# Design review: an antibody Fv against a Brachybacterium SDR family oxidoreductase

Target, an SDR family oxidoreductase from Brachybacterium: MRSGGVLVNVSSGAATTGAPGEYVHYAAAKAGVDALTKGLAIEVAPRGIRVIGVAPGTVDTQVHADAGEPGRPERIARMHPMGRVGRPEEIASVIAFALSADAGYVAGTTIRAAGGV

Starting Fv, numbered sequentially along each chain: VH: EVQLVESGGGLVQPGGSLRLSCVASGLTSGLLVMSWVRQAPGKGLEWVSAIDDIGGSTYYSDSVKGRFTISRDSSMNTLYLQMDSLRVEDTAVYFCARLPQFALGPGILLFYSEHYWGQGTLVTVSS VL: QSVVTQPPSVSAAPGQKVTISCSGGSFINVLSFVSWYQQLPGTAPKLLIYDNNKRPSGIPDRFSGSKSGTSATLDITGLQTGDEADYYCGTSDIFSSSYVFGGGTKLTVL

Here is the predicted structure of the unmutated complex.
């Protein structure tokens, strides 16, 4: 059971790296989501709302297949510290933790779920 | 005890207007994000509109965009739906609700510990 | 028609189990959090399940929800005649600021 409300801002690792060699306007938008997490958390805490960011890394999803690069996660996995890309269920589990009472003092920060990247 | 009470439904001709109200009592955190959901006779549930008092944004389904305006009373827990240019297909029971989640924008999700439905108010659009 | 699909009807005898599915391509995905609603005839909907598998206070544990991949399910065991109702799934569309309900499932208890 959740106490009050929880606002989850899904971000990405691109926000911290600036995404050099990739789409920099995407990185700028995601950095804005991270900044929103901190500022909004402060503003809405008196209303009993926690604000938590979740920044996933590369995750094996239909999104890569829809983008026409079904082999991209395998190529990226070879460059990951954990030797694999994340599973979508692992990101969903981080969000579920953020919603839980165990995260009751977690607010205004972003949880990186990126396999060490 | 939280209660949501809708009012303002009635019979109106096509092209006409109605204003629905929803008074929320017992909410300790204010309105936050509130929705209107409608159900045409014999049909399923259709989300219509939402308003947030976090960023102050309004949200509309494509079926009502440009014709309906959601608003709130900044001093009280009251939600409004102004319905203009009404059509026969807008005939429905209109519910005020706090749904268990709502996306405020891409990647921005709000989840609640409180979720409520009103009992609905009937809007009939007929010649 | 709703882009979130549910079977139009299901039926079973008292005491039995039914399963109601909910799927919808891009709307029900691994990151979605699905809710289930019961609507008894002539009444407002009532929340049965939120966050995929959580029950609000007062909902008996014979109602359970689960989600796997792009499909969510509501299981009802120990069916009672009072369970005869319409059942809807719902979720928020994370790519647009909206909410989507499934098309609904009429449960008949024979």
């Amino acid at each position: 059971m959740r106490s009050g409300g929880v606002l989850v801002n899904v971000s990405s690792g691109a926000a911290t790296t600036g995404a050099p060699g990739e789409y920099v306007h995407y990185a700028a938008a995601k950095a804005g989501v991270d900044a929103l997490t901190k500022g909004l958390a402060i503003e809405v805490a008196p209303r009993g709302i926690r604000v938590i960011g979740v920044a996933p890394g590369t995750v094996d999803t239909q999104v890569h297949a829809d983008a026409g690069e079904p082999g991209r996660p395998e190529r990226i996995a070879r460059m990951h510290p954990m030797g694999r890309v994340g599973r979508p269920e692992e990101i969903a589990s981080v969000i579920a933790f953020a919603l839980s009472a165990d995260a009751g003092y977690v607010a205004g920060t972003t949880i990186r779920a990126a396999g060490g990247v | 005890e939280v209660q949501l009470v809708e009012s303002g439904g009635g019979l109106v001709q096509p092209g006409g207007s109605l204003r629905l109200s929803c008074v929320a009592s017992g909410l300790t955190s204010g309105l936050l994000v509130m929705s209107w959901v409608r159900q045409a006779p014999g049909k399923g549930l259709e989300w219509v509109s939402a308003i947030d008092d976090i960023g102050g944004s309004t949200y509309y389904s494509d079926s009502v965009k440009g014709r309906f305006t959601i608003s709130r009373d900044s001093s009280m827990n009251t939600l409004y739906l102004q319905m203009d240019s009404l059509r026969v297909e807008d005939t429905a029971v209109y519910f005020c609700a706090r749904l268990p989640q709502f996306a405020l924008g891409p990647g921005i999700l709000l989840f609640y510990s409180e979720h409520y439905w009103g009992q609905g108010t009937l809007v009939t659009v007929s010649s | 028609q709703s882009v979130v699909t549910q079977p139009p009807s299901v039926s079973a005898a008292p005491g039995q189990k039914v399963t109601i599915s909910c799927s919808g391509g891009s709307f029900i995905n691994v990151l979605s959090f699905v809710s289930w609603y019961q609507q008894l005839p002539g009444t407002a909907p009532k929340l049965l399940i939120y966050d995929n598998n959580k029950r609000p206070s007062g909902i008996p544990d014979r109602f359970s929800g689960s989600k796997s991949g792009t499909s969510a399910t509501l299981d009802i065991t120990g069916l009672q005649t009072g369970d005869e109702a319409d059942y809807y799934c719902g979720t928020s569309d994370i790519f647009s600021s909206s909410y989507v309900f499934g098309g609904g499932t009429k449960l008949t208890v024979l």

All structures and binding effects described here were computed, and none was measured.

## VH L104V and VH F111I

In CDR-H3, VH Leu104 grazed target Leu7. VH Phe111 made a backbone hydrogen bond with target Val6 and rested against target Val8 and Leu99.

This candidate was predicted to bind far worse, so the starting Fv remained the working design. No reliable complex emerged. Losing the aromatic ring may have left a gap between the target's strand and helix, although the substitutions were not separated.

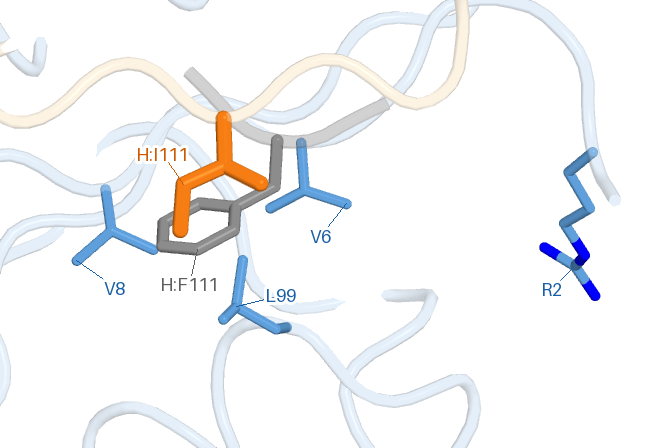
VH F111I near target Arg2, Val6, Val8 and Leu99, with the old side chain gray, the new one orange and target residues blue. Each close-up shows one of several predicted models, with close polar atoms joined by dashes; the description keeps to bonds found in a majority of the models.

## VH L32I and VL D51N

VH Leu32 in CDR-H1 lay against target Ile49, while VL Asp51 in CDR-L2 just reached target Leu99.

With both introduced, the computed verdict was improvement, and this became the working design. VH Ile32 kept the old contact and added target Arg47, while VL Asn51 stayed peripheral. A better-fitting branch or the removal of a charge beside a leucine could explain the gain.

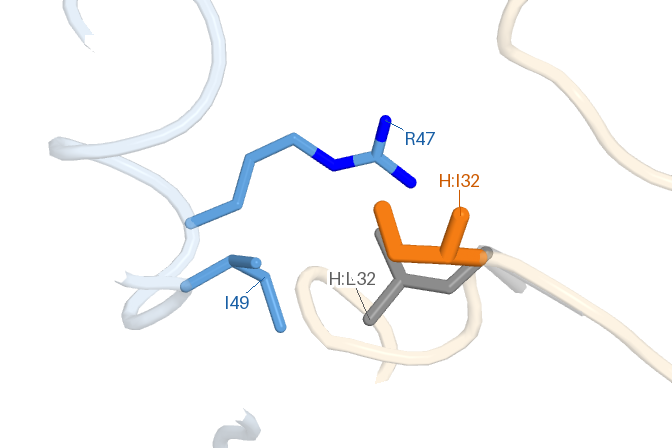
VH L32I with target Arg47 and Ile49, the old binder overlaid on the new pose.

## VH L109V and VH E114L

In CDR-H3, VH Leu109 paired its backbone with that of target Val8, and VH Glu114 skimmed target Arg2.

By the prediction, these substitutions likely diminished binding, and they were dropped. VH Val109 kept the hydrogen bond, and VH Leu114 only brushed target Met1 and Arg2. Removing an acid near an arginine may have cost some attraction, but the contacts offered no clear explanation.

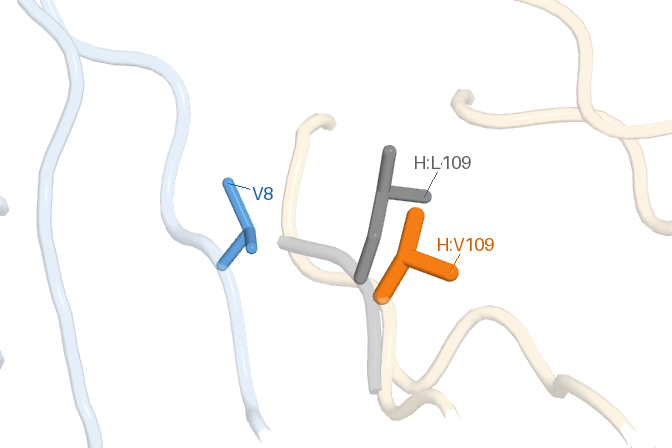
VH L109V beside target Val8.

## VH G30D and VH G107I

VH Gly30 in CDR-H1 lightly touched target Arg47 and Ile49. VH Gly107 in CDR-H3 shared a backbone hydrogen bond with target Val10.

The computed reading was a probable loss in affinity, leaving the working design unchanged. VH Ile107 kept the bond and reached target Val33, whereas VH Asp30 found no stable partner. An unpaired charge may have outweighed the added hydrophobic contact.

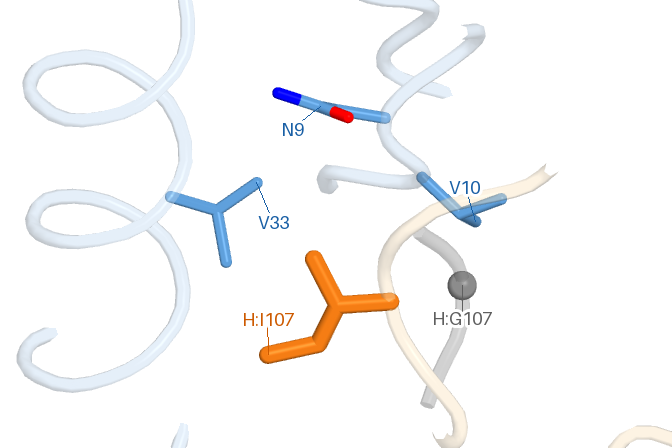
VH G107I with target Asn9, Val10 and Val33.

## VL V30T and VL S57T

VL Val30 in CDR-L1 sat against target Pro88 and Glu89. VL Ser57 in CDR-L2 had no lasting contact.

For this candidate, modelled binding was worse, and neither substitution was kept. VL Thr30 met the same partners and VL Thr57 had none. Elsewhere, VH Ser29 and Ile32 lost target Arg47, and VH Tyr112 lost target Gly5. Replacing a methyl with a hydroxyl may have subtly changed how the Fv sat.

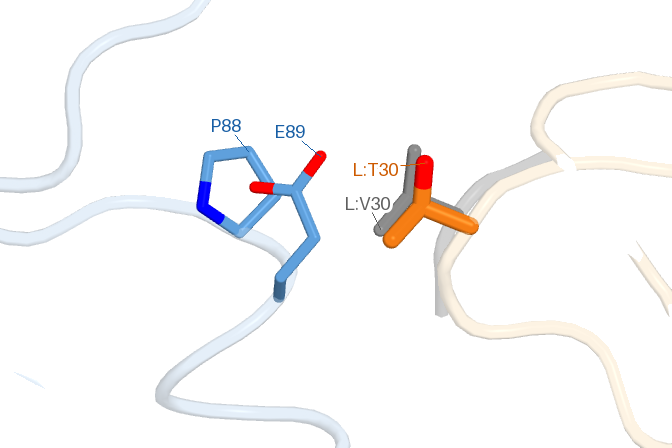
VL V30T against target Pro88 and Glu89.

## VH I108N and VH F111L

VH Ile108 made glancing contact with target Leu7, Val8 and Asn9. VH Phe111 bonded to the backbone of target Val6 and bridged target Val8 and Leu99.

Once these were introduced, the predicted verdict was severe impairment, and the candidate was discarded. It had no dependable pose. Leucine may have been too small to replace the ring, and asparagine may have suited the largely hydrophobic strand poorly.

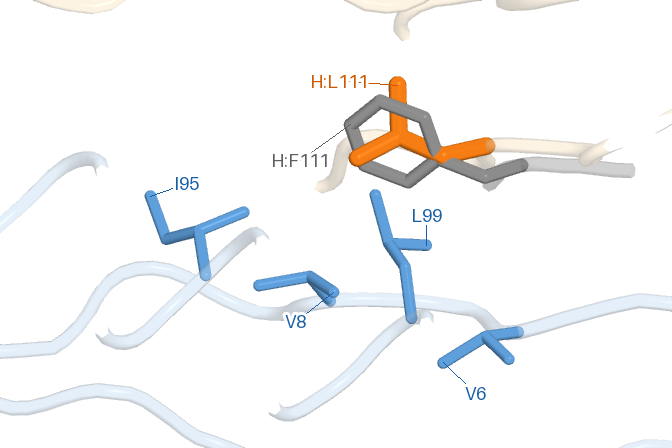
VH F111L among target Val6, Val8, Ile95 and Leu99.

## VH G107I and VH H115A

VH Gly107 offered only its backbone bond to target Val10. VH His115, later in CDR-H3, made no persistent contact.

According to the model, this pair likely enhanced binding, and it entered the working design. VH Ile107 again added target Val33, VH Leu109 gained target Val10, and VH Ala115 stayed unengaged. VL Leu31 traded target Ile91 for Pro88, and VH Ile32 lost target Arg47.

Filling hydrophobic space beside target Val33 plausibly helped. However, G107I had fared worse alongside G30D, so the accompanying substitution mattered.

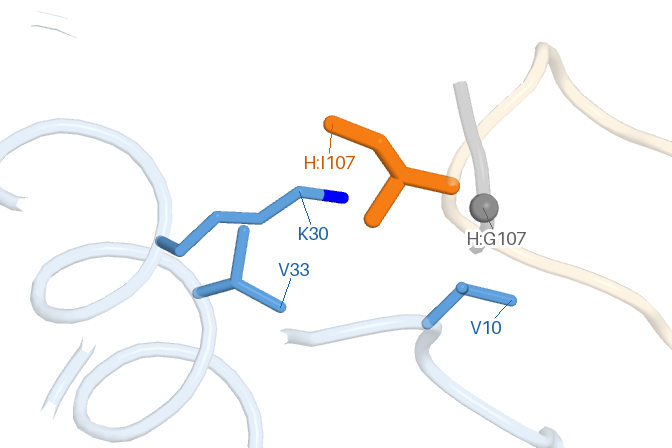
VH G107I with target Val10, Lys30 and Val33.

## VH I107V and VL F33R

VH Ile107 engaged target Val10 and Val33, while VL Phe33 in CDR-L1 covered target Ile95 and Leu99.

The prediction read as a probable loss in affinity, so the working design stood. VH Val107 preserved its contacts. VL Arg33 gave up the ring's partners, instead hydrogen-bonding to the backbone of target Ala92 and touching target Ala96, while VL Leu31 returned from target Pro88 to Ile91. The new bond probably did not repay uncovering a hydrophobic helix face, though the shorter valine may also have contributed.

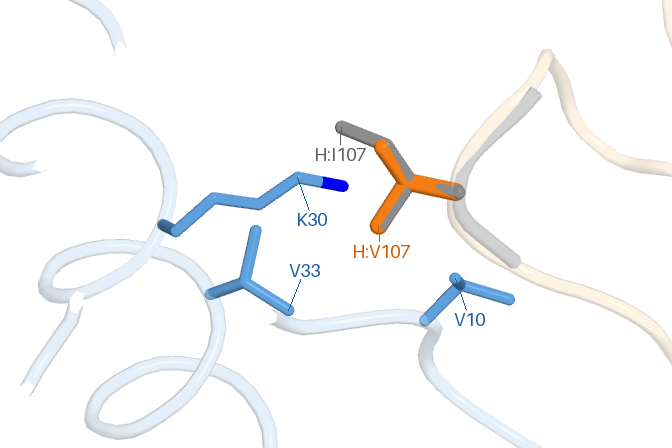
VH I107V with target Val10, Lys30 and Val33.

## VH G30D and VL S92V

VH Gly30 still lay at the fringe of target Arg47 and Ile49. VL Ser92 in CDR-L3 had no regular partner.

This candidate was predicted to bind better and became the working design. VH Asp30 now formed a salt bridge with target Arg2 and leaned on target Ile49. VL Val92 remained unengaged, and VL Leu31 lost target Pro88. Finding a positive partner may explain why the aspartate fared better this time, but an indirect effect of S92V remained possible.

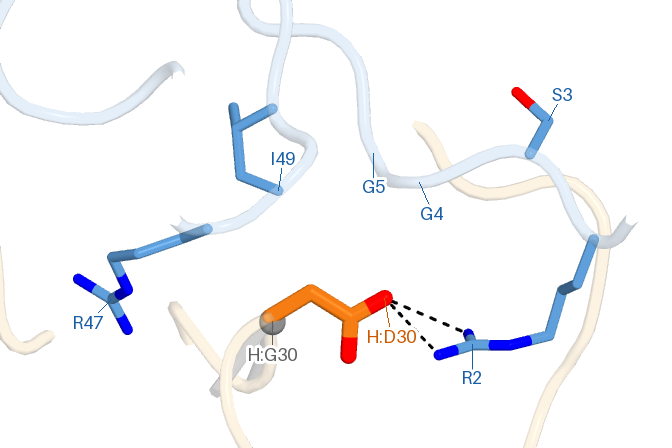
VH G30D with target Arg2, Ser3, Gly4, Gly5, Arg47 and Ile49.

## VH G55V, VH L110V and VL Y99F

VH Leu110 rested on target Leu7. Neither VH Gly55 in CDR-H2 nor VL Tyr99 in CDR-L3 consistently touched the target.

With all three introduced, the modelled verdict was improvement, and they were carried forward. VH Val110 retained target Leu7, the other two stayed out of contact, and VH Asp30 lost its salt bridge. The contacts did not explain the gain, though valine's preference for strands might have steadied CDR-H3.

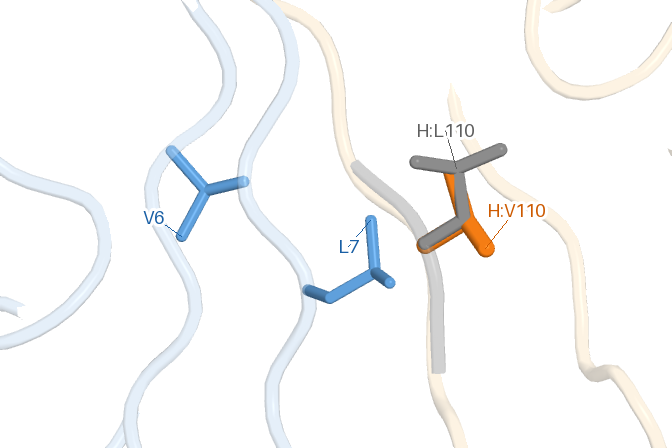
VH L110V beside target Val6 and Leu7.

## VH I108Q, VH E114H and VL Y50V

VH Ile108 lay on target Leu7, VH Glu114 grazed target Ser3, and the framework residue VL Tyr50 had no stable contact.

The model suggested that this set likely diminished binding, and it was set aside. VH Gln108 hydrogen-bonded to target Asn9, and VH His114 to target Arg2. VH Ile32 gained target Leu7 and VL Phe33 gained target Ala96, but VH Asp30 lost target Ile49 and VH Leu109 lost target Val10. The new polar bonds, which compete with water, may not have offset the lost packing.

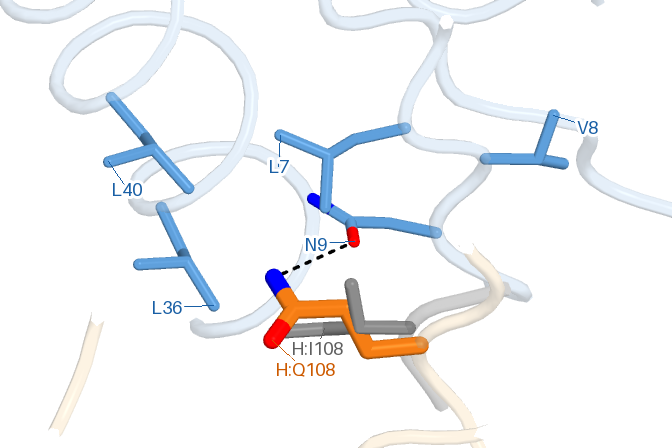
VH I108Q among target Leu7, Val8, Asn9, Leu36 and Leu40.

## VH I107G and VL N51D

Both substitutions restored starting residues. VH Ile107 had bonded to target Val10 and touched target Val33, while VL Asn51 skirted target Leu99.

The computed reading was probably a large loss in affinity, and the reversions were rejected. VH Gly107 kept the backbone bond but lost target Val33, and VH Leu109 lost target Val10. VL Asp51 remained marginal. Lost packing and a more flexible loop seemed likely causes, although the restored charge could have contributed.

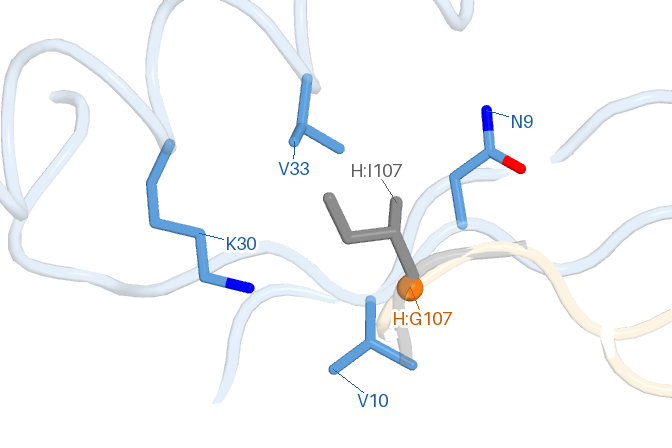
VH I107G with target Asn9, Val10, Lys30 and Val33.

## VH I54E, VH L109K and VL Y50F

VH Ile54 in CDR-H2 nestled against target Leu7 and Leu40. VH Leu109 bonded to target Val8 and touched target Val10, and VL Tyr50 was unengaged.

For this candidate, predicted binding was far worse, and nothing was retained. The pose shifted: VH Glu54 met target Leu36, the backbone bond of VH Lys109 moved to target Val10, and VL Phe50 brushed target Leu99. CDR-H1 lost target Ile49 and its hydrogen bond to target Arg47, while VH Leu27 and Ile107 found new contacts. Placing charges on hydrophobic surface probably drove the rearrangement.

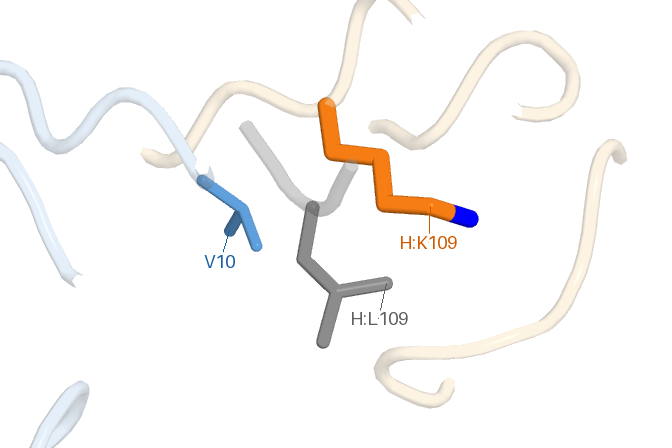
VH L109K with target Val10, the old binder overlaid on the new pose.

## VH F111E and VL V30N

VH Phe111 spanned target Val8 and Leu99 while bonding to target Val6. VL Val30 adjoined target Pro88 and Glu89.

With this pair, the computed verdict was severe impairment, and the working design stayed. No trustworthy pose was obtained. A carboxylate would be costly to bury among aliphatic side chains, though V30N may have added to the damage.

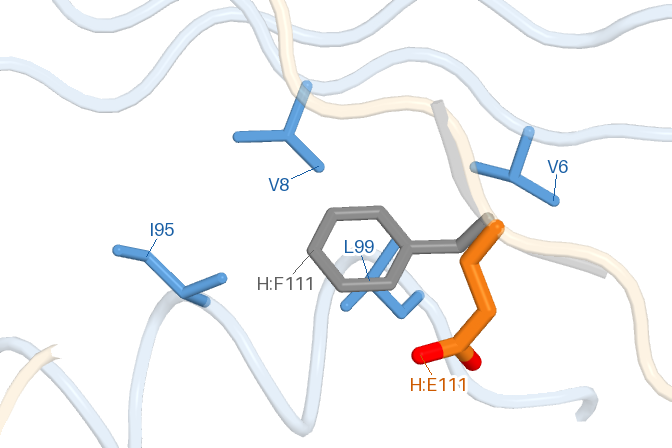
VH F111E among target Val6, Val8, Ile95 and Leu99.

## VH L109S, VH F111L and VH S113N

VH Leu109 engaged target Val8 and Val10, and VH Phe111 engaged target Val6, Val8 and Leu99. VH Ser113 hydrogen-bonded to target Ser3.

As modelled, these substitutions likely diminished binding greatly, and they were abandoned. The Fv could not be placed with confidence. Alternate strand residues point the same way, so shrinking VH positions 109 and 111 may have stripped one hydrophobic face.

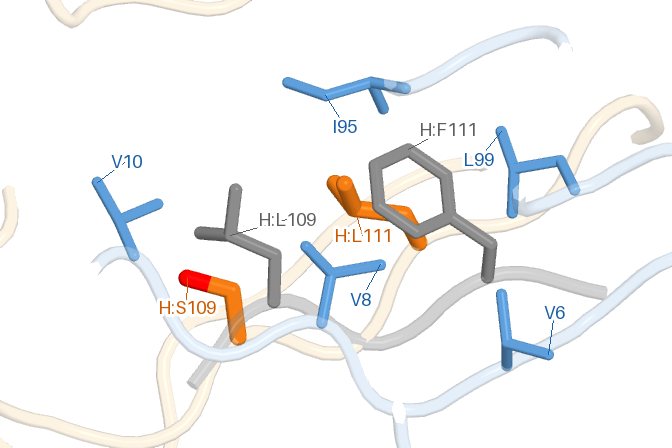
VH F111L and L109S with target Val6, Val8, Val10, Ile95 and Leu99.

## VH I107M, VH L109Y and VL V30Y

Besides their backbone bonds, VH Ile107 and Leu109 contacted target Val33 and Val10, respectively. VL Val30 touched target Pro88 and Glu89.

The prediction pointed to a probable loss in affinity, and the candidate was not adopted. Both VH replacements preserved their contacts. VL Tyr30 kept target Pro88 but exchanged target Glu89 for Val59 and Thr61, while VL Leu31 lost target Ile91 and Ala92. The bulky ring may have lifted CDR-L1 off the helix, though its effect was not isolated.

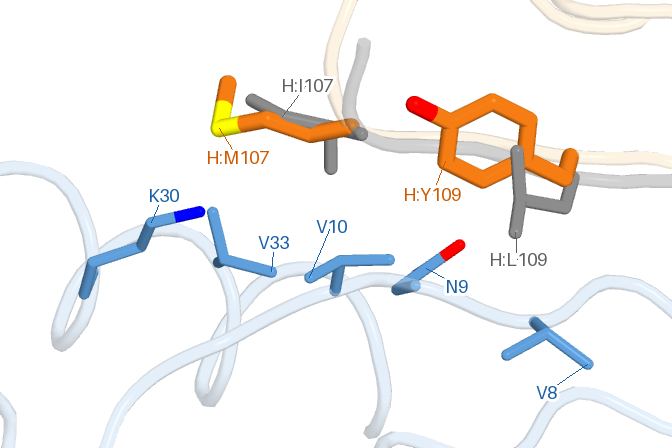
VH I107M and L109Y with target Val8, Asn9, Val10, Lys30 and Val33.

## The final design

The best design carried VH G30D, L32I, G55V, G107I, L110V and H115A, with VL D51N, S92V and Y99F. It was predicted to bind far better than the start, through a confidently modelled interface.

Final sequence: VH: EVQLVESGGGLVQPGGSLRLSCVASGLTSDLIVMSWVRQAPGKGLEWVSAIDDIVGSTYYSDSVKGRFTISRDSSMNTLYLQMDSLRVEDTAVYFCARLPQFALGPIILVFYSEAYWGQGTLVTVSS VL: QSVVTQPPSVSAAPGQKVTISCSGGSFINVLSFVSWYQQLPGTAPKLLIYNNNKRPSGIPDRFSGSKSGTSATLDITGLQTGDEADYYCGTVDIFSSSFVFGGGTKLTVL

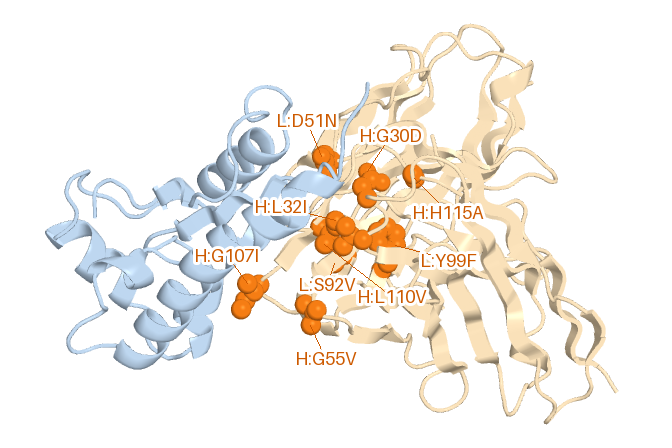
The final complex, with the target pale blue, the binder pale orange and side chains that differ from the start as orange spheres.

## What the predictions favored

The predictions favored a CDR-H3 running along the target's strand, with the backbones of VH positions 107, 109 and 111 bonded to target Val10, Val8 and Val6, respectively. The preferred side chains were hydrophobic: VH Ile107 against target Val33, VH Leu109 against target Val10, and VH Ile108 and Val110 on target Leu7. VH Phe111 appeared least replaceable. Every candidate lacking it had no reliable pose, although it was never changed alone.

Around this core, the favored design placed VH Ile54 on target Leu7 and Leu40, and VH Asp30 and Ile32 on target Ile49. Polar contacts joined VH Ser29 and Asp53 to target Arg47, and VH Ser113 to target Ser3. Compact VL Val30, aliphatic VL Leu31 and aromatic VL Phe33 covered the target helix from Pro88 to Leu99.

With the caution that substitutions always came in groups, the predictions argued against glycine at VH 107, charged or polar residues at the hydrophobic positions, and extra bulk at VL 30. They favored preserving nonpolar packing over exchanging it for new hydrogen bonds.